# Editing a minibinder against Dyadobacter glyoxalase

Target, a glyoxalase from Dyadobacter (possibly one domain of it): MTETQTSQLLALRPQILTGQTQTPIEEFQNKSLRPILKLQNDLLIKAFRQYIEKHKSRFDKLNTSEKNDFVIRALRQDHQFRHFLRGVVVGHFTDEEWLFFELNENEVNKRTMKLVEQRLLSQLEVLSLNG

Starting binder, 73 residues: SEAQNEKVRREMITMLINFMLDELAKAGQKEMAQAVKKQLNKMSLAQLKEVKDILLKMVKAARARKAAEEGGQ

The predicted pose of the binder on its target:
Amino acid sequence: MTETQTSQLLALRPQILTGQTQTPIEEFQNKSLRPILKLQNDLLIKAFRQYIEKHKSRFDKLNTSEKNDFVIRALRQDHQFRHFLRGVVVGHFTDEEWLFFELNENEVNKRTMKLVEQRLLSQLEVLSLNG
Amino acid sequence: SEAQNEKVRREMITMLINFMLDELAKAGQKEMAQAVKKQLNKMSLAQLKEVKDILLKMVKAARARKAAEEGGQ
């Protein structure tokens, strides 16, 4: 990856106010994962709406608790969908972010999917809309 | 902005270096790790990238030694 490509990739990301962190994984989460997930928010919504349609779910008829359970099950039990969503995030890593990921793969994967889950659960109304 | 992108890049490389130095300290190189940490804020981006490459080689070597000791081969 060239210096120009790195700069262009970083320039796409929204600025997110971050506090001090105690660990490298928390710093990576706040300075890399959260900005990327905000950038990719619309795609995550589209991807999950497509998942709902493919599984012929009556998601719009579920109550809030049932919608939460559906999202959690989809993200935790559907390995193909999890890999797709991880790719949405990892595809935006710089070379330095990839190196951190390579050295911490399990922890980065856990944090990525935790943040995806939290982001989708905070937007259940948007997932219910036909769009 | 170019200035904001360089700041973000510097912060990420510095975090990565600190992560590798912490691992090397646990592997028996605590004095070297502490000495390098004191110099990070004085380094250019190019110098940080060079330090990163050196430390990566050291971390991979340390991990390979640990894996060999645990695997018995």

The site was mostly helical, with a nonpolar patch (target P24, F28, L99, F100 and L103) bordered by charged residues (target E3, E27, K31, E96 and E97). The binder met it with helices 1 and 3. All structures and binding outcomes here were computed, not measured. Each mutant was made from the parent, meaning the best design at that point.

## M15E

Binder M15, in helix 1, lay against target P24, E27, F28 and F100. Our calculations indicated that M15E strongly disfavored complex formation. No reliable bound arrangement emerged, probably because a carboxylate was costly to bury against aromatic rings and beside target E27.

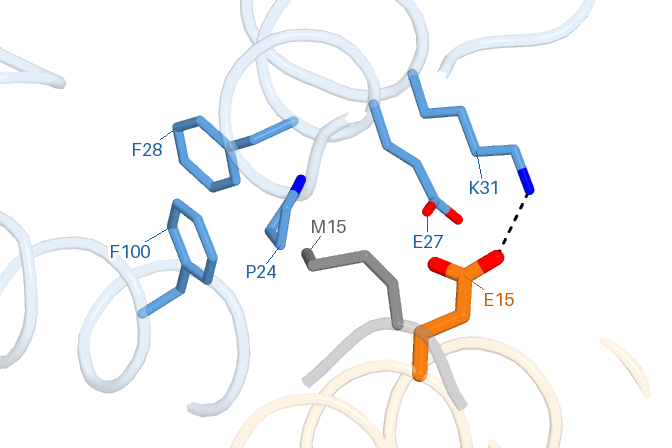
M15E is shown with target P24, E27, F28, K31 and F100, the old side chain in gray, the new in orange and the target residues in blue. Here and below, any dashes link polar atoms that lie close in one sampled model; a bond that most other predictions lack is treated as absent in the text.

## K52G

Binder K52, in helix 3, formed a salt bridge with target E96 and touched target L99. With glycine there, predicted binding fell sharply. The binder could not be placed with confidence. Besides removing the side chain, glycine may have destabilized the helix.

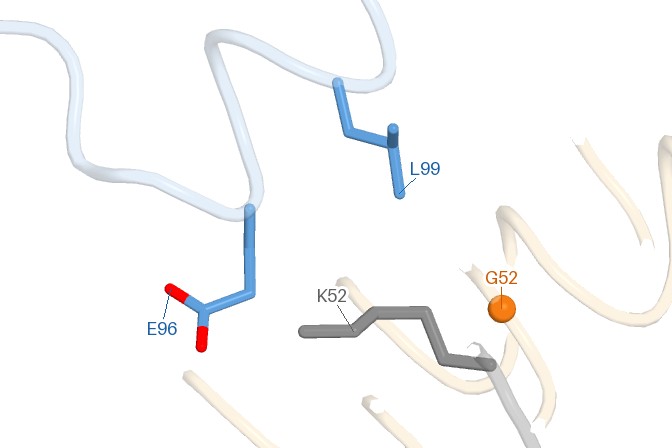
K52G is shown with target E96 and L99.

## R63K

Binder R63, in helix 3, rested on target L103 and hydrogen-bonded to its backbone. Once R63K was introduced, the binder was predicted to bind more loosely. Lysine only grazed that leucine, suggesting that the longer arginine was better able to reach the backbone.

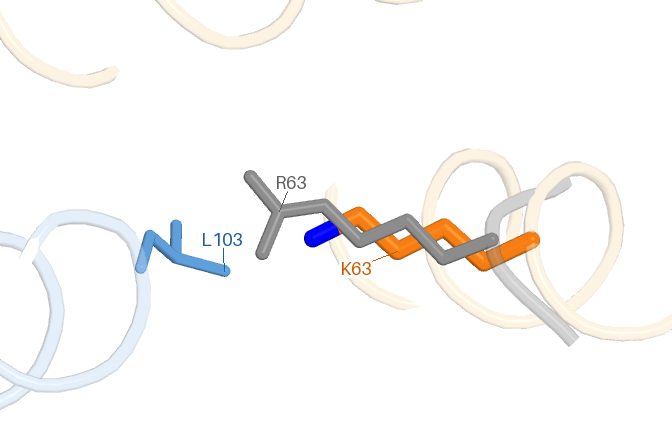
R63K is shown beside target L103.

## V8F+F19R

In helix 1, binder V8 brushed target L10, while binder F19 lay against target P24, F100, L103 and N104. V8F+F19R gave a predicted affinity loss.

F8 settled against target L10, and R19 hydrogen-bonded to target N104 and the L103 backbone. However, binder M12 lost target E97, and binder K52 lost target E96 and L99. The new polar bonds may not have repaid the loss of an aromatic ring on the nonpolar patch, though neither edit was tested alone.

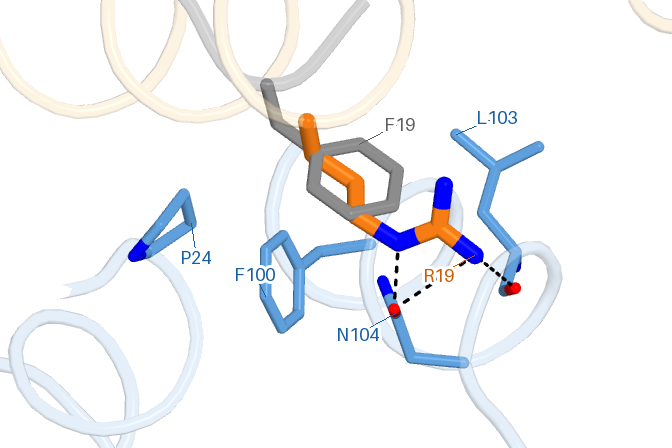
F19R is shown with target P24, F100, L103 and N104.

## M12I

Binder M12, in helix 1, touched target F28 and E97. The calculations indicated that M12I favored complex formation, and this mutant became the parent. I12 kept only the contact with target E97, so the contacts did not explain the gain. A less flexible side chain may have been cheaper to immobilize.

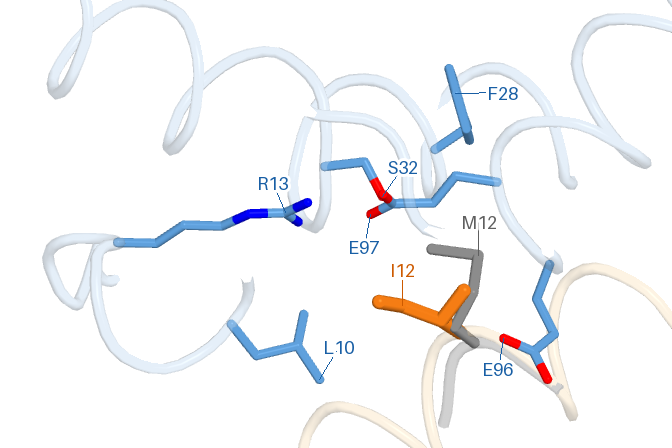
M12I is shown with target L10, F28, E97 and nearby residues.

## N5L+K60R

In this parent, binder N5 in helix 1 only skimmed target S7, L10 and A11, and binder K60 in helix 3 had no lasting partner. With N5L+K60R, predicted binding went up, and both edits were carried forward.

L5 nestled against target L10 and A11, while R60 formed a salt bridge with target E102. The added nonpolar contact, the new charge pair or both could have been responsible.

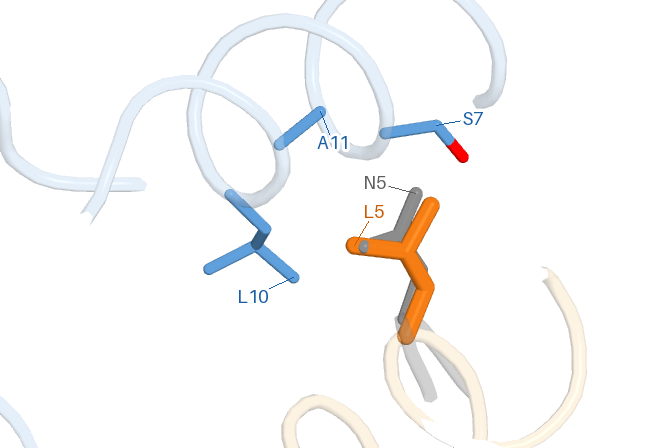
N5L is shown with target S7, L10 and A11.

## K52R

Binder K52 still paired with target E96. With arginine in its place, the binder was predicted to bind about as before, and the parent was retained. R52 made the same salt bridge, so either long, positive side chain appeared to serve.

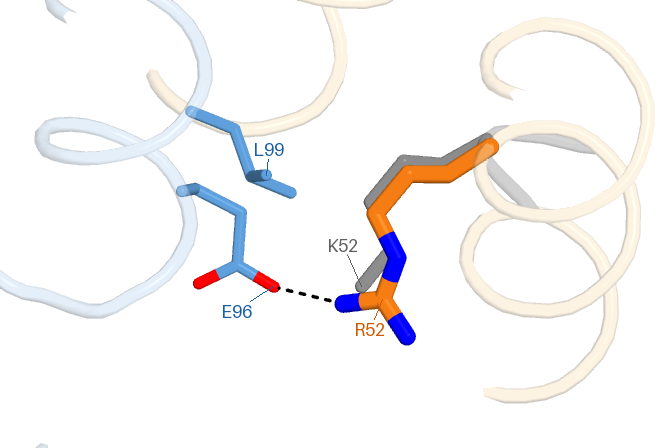
K52R is shown with target E96 and L99.

## L16E

Binder L16, in helix 1, sat against target E96, L99 and F100. L16E gave a large predicted affinity loss. No dependable complex was obtained. The edit probably pushed a negative charge onto nonpolar surface, next to the already acidic target E96.

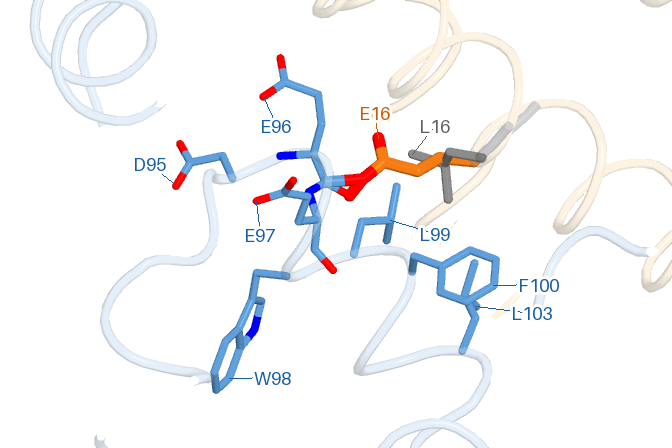
L16E is shown with target E96, L99, F100 and their neighbors.

## L5Q+I12M

Binder L5 touched target L10 and A11, and binder I12 touched target E97. Our calculations indicated that L5Q+I12M strongly disfavored complex formation.

Q5 kept target A11 but lost target L10, while M12 again reached target F28 as well as E97. Methionine had already proved less favorable than isoleucine here, and the polar glutamine may have added to the cost, but their shares were not separated.

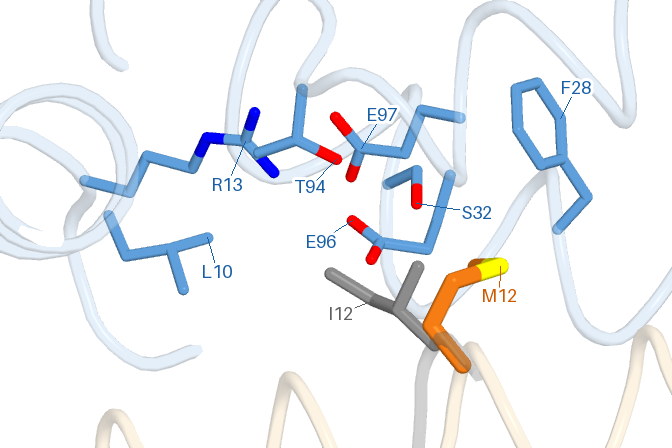
I12M is shown with target L10, F28, E97 and surrounding residues.

## M20R

Binder M20, in helix 1, leaned on target L103. When it became arginine, predicted binding dropped steeply. The mutant had no well-defined placement on the target, likely because a charged group was a poor partner for the leucine side chain.

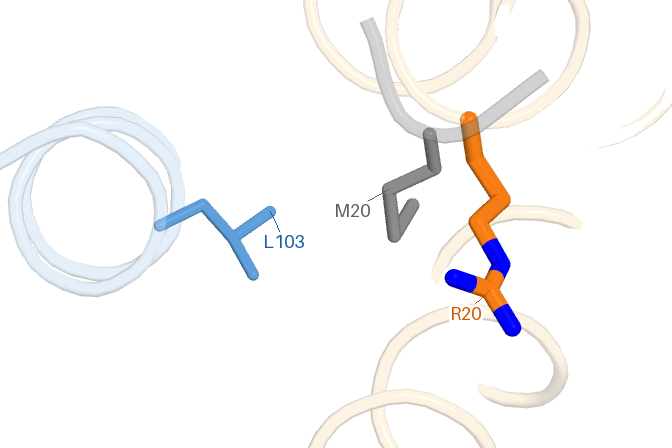
M20R is shown beside target L103.

## R9Y+E11D

In helix 1, binder R9 paired with target E3 and touched target L10, while binder E11 paired with target K31. With R9Y+E11D, the binder was expected to bind much as before, and the parent stayed.

Y9 lay against target T6, L10 and E96, hydrogen-bonding to the last. D11 kept the salt bridge to target K31, and binder Q4 lost its contact with target Q15. The tyrosine's contacts may have offset the lost charge pair.

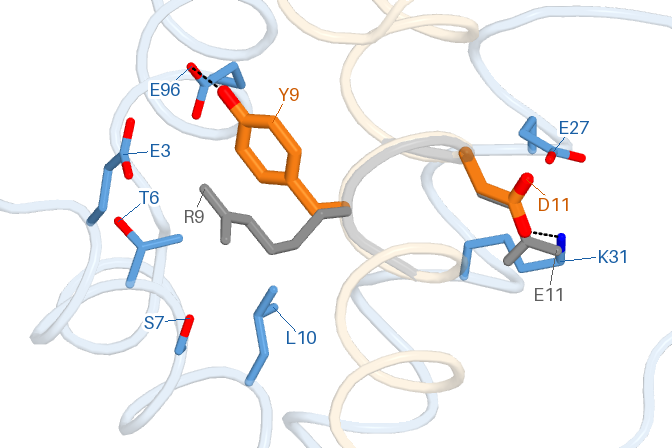
R9Y+E11D is shown with target residues including E3, T6, L10, K31 and E96.

## M20F+L56E

Binder M20 touched target L103, and binder L56, in helix 3, touched target L99 and L103. M20F+L56E left predicted affinity about level and was not kept.

F20 covered both target leucines, E56 retained only target L99, and binder K52 lost its salt bridge to target E96. The larger ring may have compensated for what helix 3 gave up, so neither edit could be assumed neutral alone.

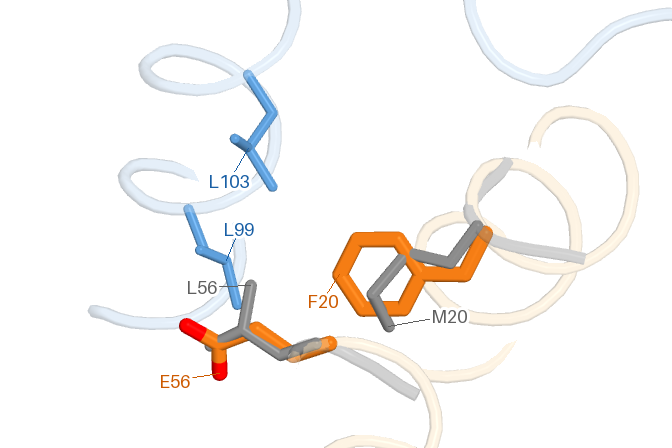
M20F+L56E is shown with target L99 and L103.

## M15I

Binder M15 still contacted target P24, E27, F28 and F100. The calculations indicated that M15I favored complex formation, and it was carried into the parent.

I15 kept those partners and added target K31. Elsewhere, binder R9 gained a hydrogen bond to target S7, and binder E11 lost its salt bridge to target K31. The branched side chain probably fitted this surface better while keeping it covered with nonpolar atoms.

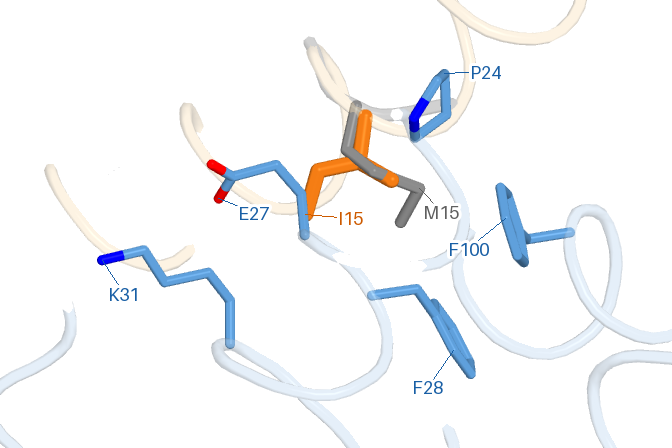
M15I is shown with target P24, E27, F28, K31 and F100.

## I12R

Binder I12 now lay against target L10 and E97. With I12R, predicted binding went down.

R12 formed a salt bridge with target E97 and hydrogen bonds to target S32 and the K31 backbone, but it came close to the positive target R13. Binder Q4, R9 and E11 also lost their packing against target Q15, T6 and K31, respectively. Repulsion and disturbed packing apparently outweighed the new polar bonds.

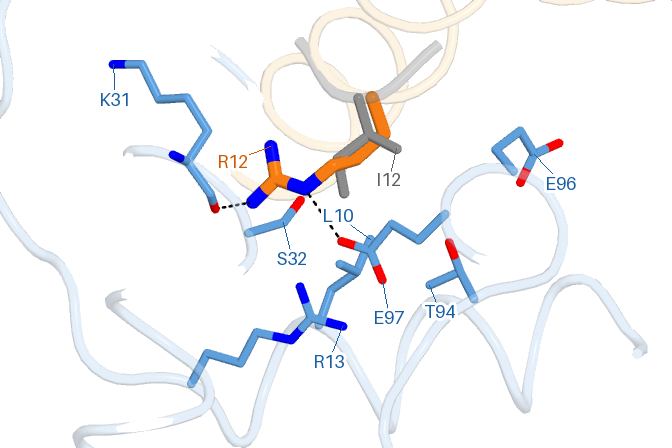
I12R is shown with target residues including L10, R13, K31, S32 and E97.

## V59L

Binder V59, in helix 3, scarcely reached target L103. With leucine substituted, the binder was predicted to bind about as tightly, and the parent was unchanged. L59 made fuller contact with target L103, perhaps adding little because other binder residues already covered it.

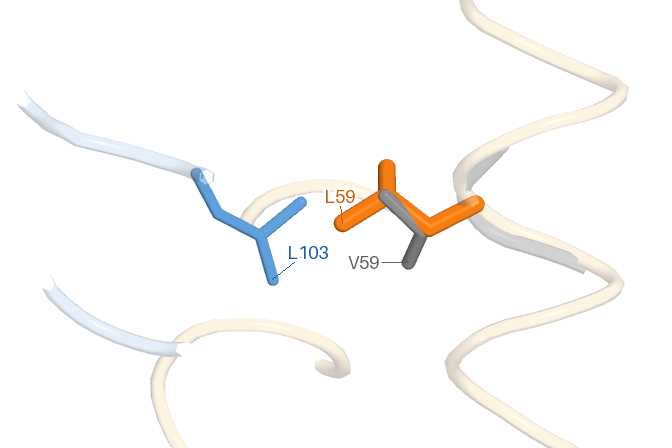
V59L is shown beside target L103.

## L16R+L56M

Binder L16 contacted target E96, L99 and F100, and binder L56 contacted target L99 and L103. L16R+L56M brought a large predicted affinity loss. No trustworthy bound structure emerged. Given the result for L16E, burying a charge at binder position 16 was the likelier cause, although a contribution from L56M could not be excluded.

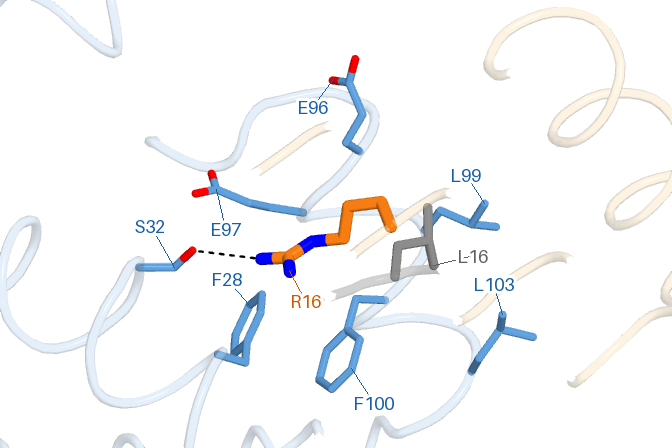
L16R is shown with target E96, L99, F100, L103 and nearby residues.

## I15D+K37M

Binder I15 touched target P24, E27, F28, K31 and F100, whereas binder K37, in helix 2, had no persistent target contact. Our calculations indicated that I15D+K37M strongly disfavored complex formation.

D15 touched only target E27, placing like charges together. M37 remained off the interface, and binder E11 regained its salt bridge to target K31. As with M15E, an acid replacing nonpolar packing was the probable cause.

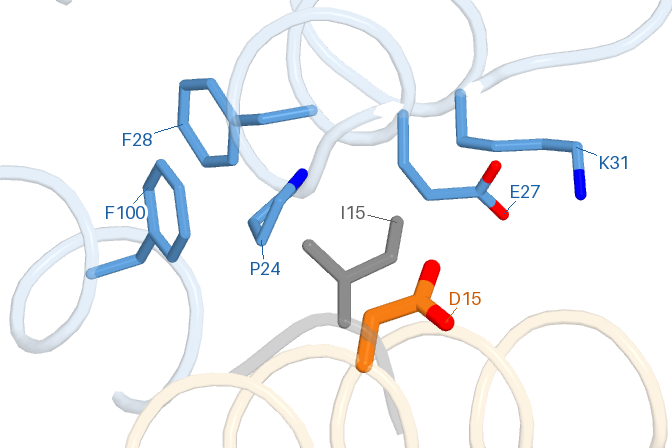
I15D is shown with target P24, E27, F28, K31 and F100.

## N5L+M12I+M15I+K60R

The best design overall was the parent left by M15I: SEAQLEKVRREIITILINFMLDELAKAGQKEMAQAVKKQLNKMSLAQLKEVKDILLKMVRAARARKAAEEGGQ

It was predicted to bind far better than the starting binder, and its interface was modelled with confidence.

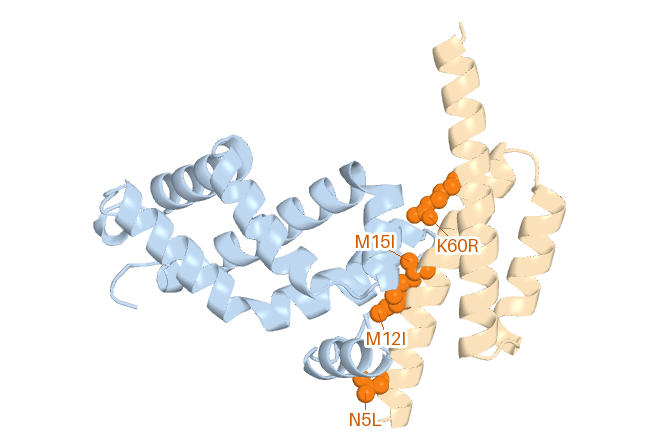
The final complex is shown with the target in pale blue, the binder in pale orange and the N5L+M12I+M15I+K60R side chains as orange spheres.

## What this target wanted from a binder

The predictions favored a nonpolar face on helix 1, with binder I15, L16, F19 and M20 covering target P24, F28, L99, F100 and L103. Isoleucine was preferred to methionine at binder positions 12 and 15. Leucine at binder position 5, against target L10 and A11, and arginine at 60, opposite target E102, were favored as a pair.

On helix 3, the predictions supported lysine or arginine at binder position 52, near target E96, and arginine at 63 to reach the target L103 backbone. Binder R9 and K49 paired with target E3 at the rim, though R9 could be exchanged as part of R9Y+E11D and K49 was never varied.

The predictions argued against glycine at binder position 52 and against the charges tried at 12, 15, 16, 20 and probably 19. On that face, well-fitted nonpolar side chains fared better than charged ones, even when the latter made new hydrogen bonds or salt bridges.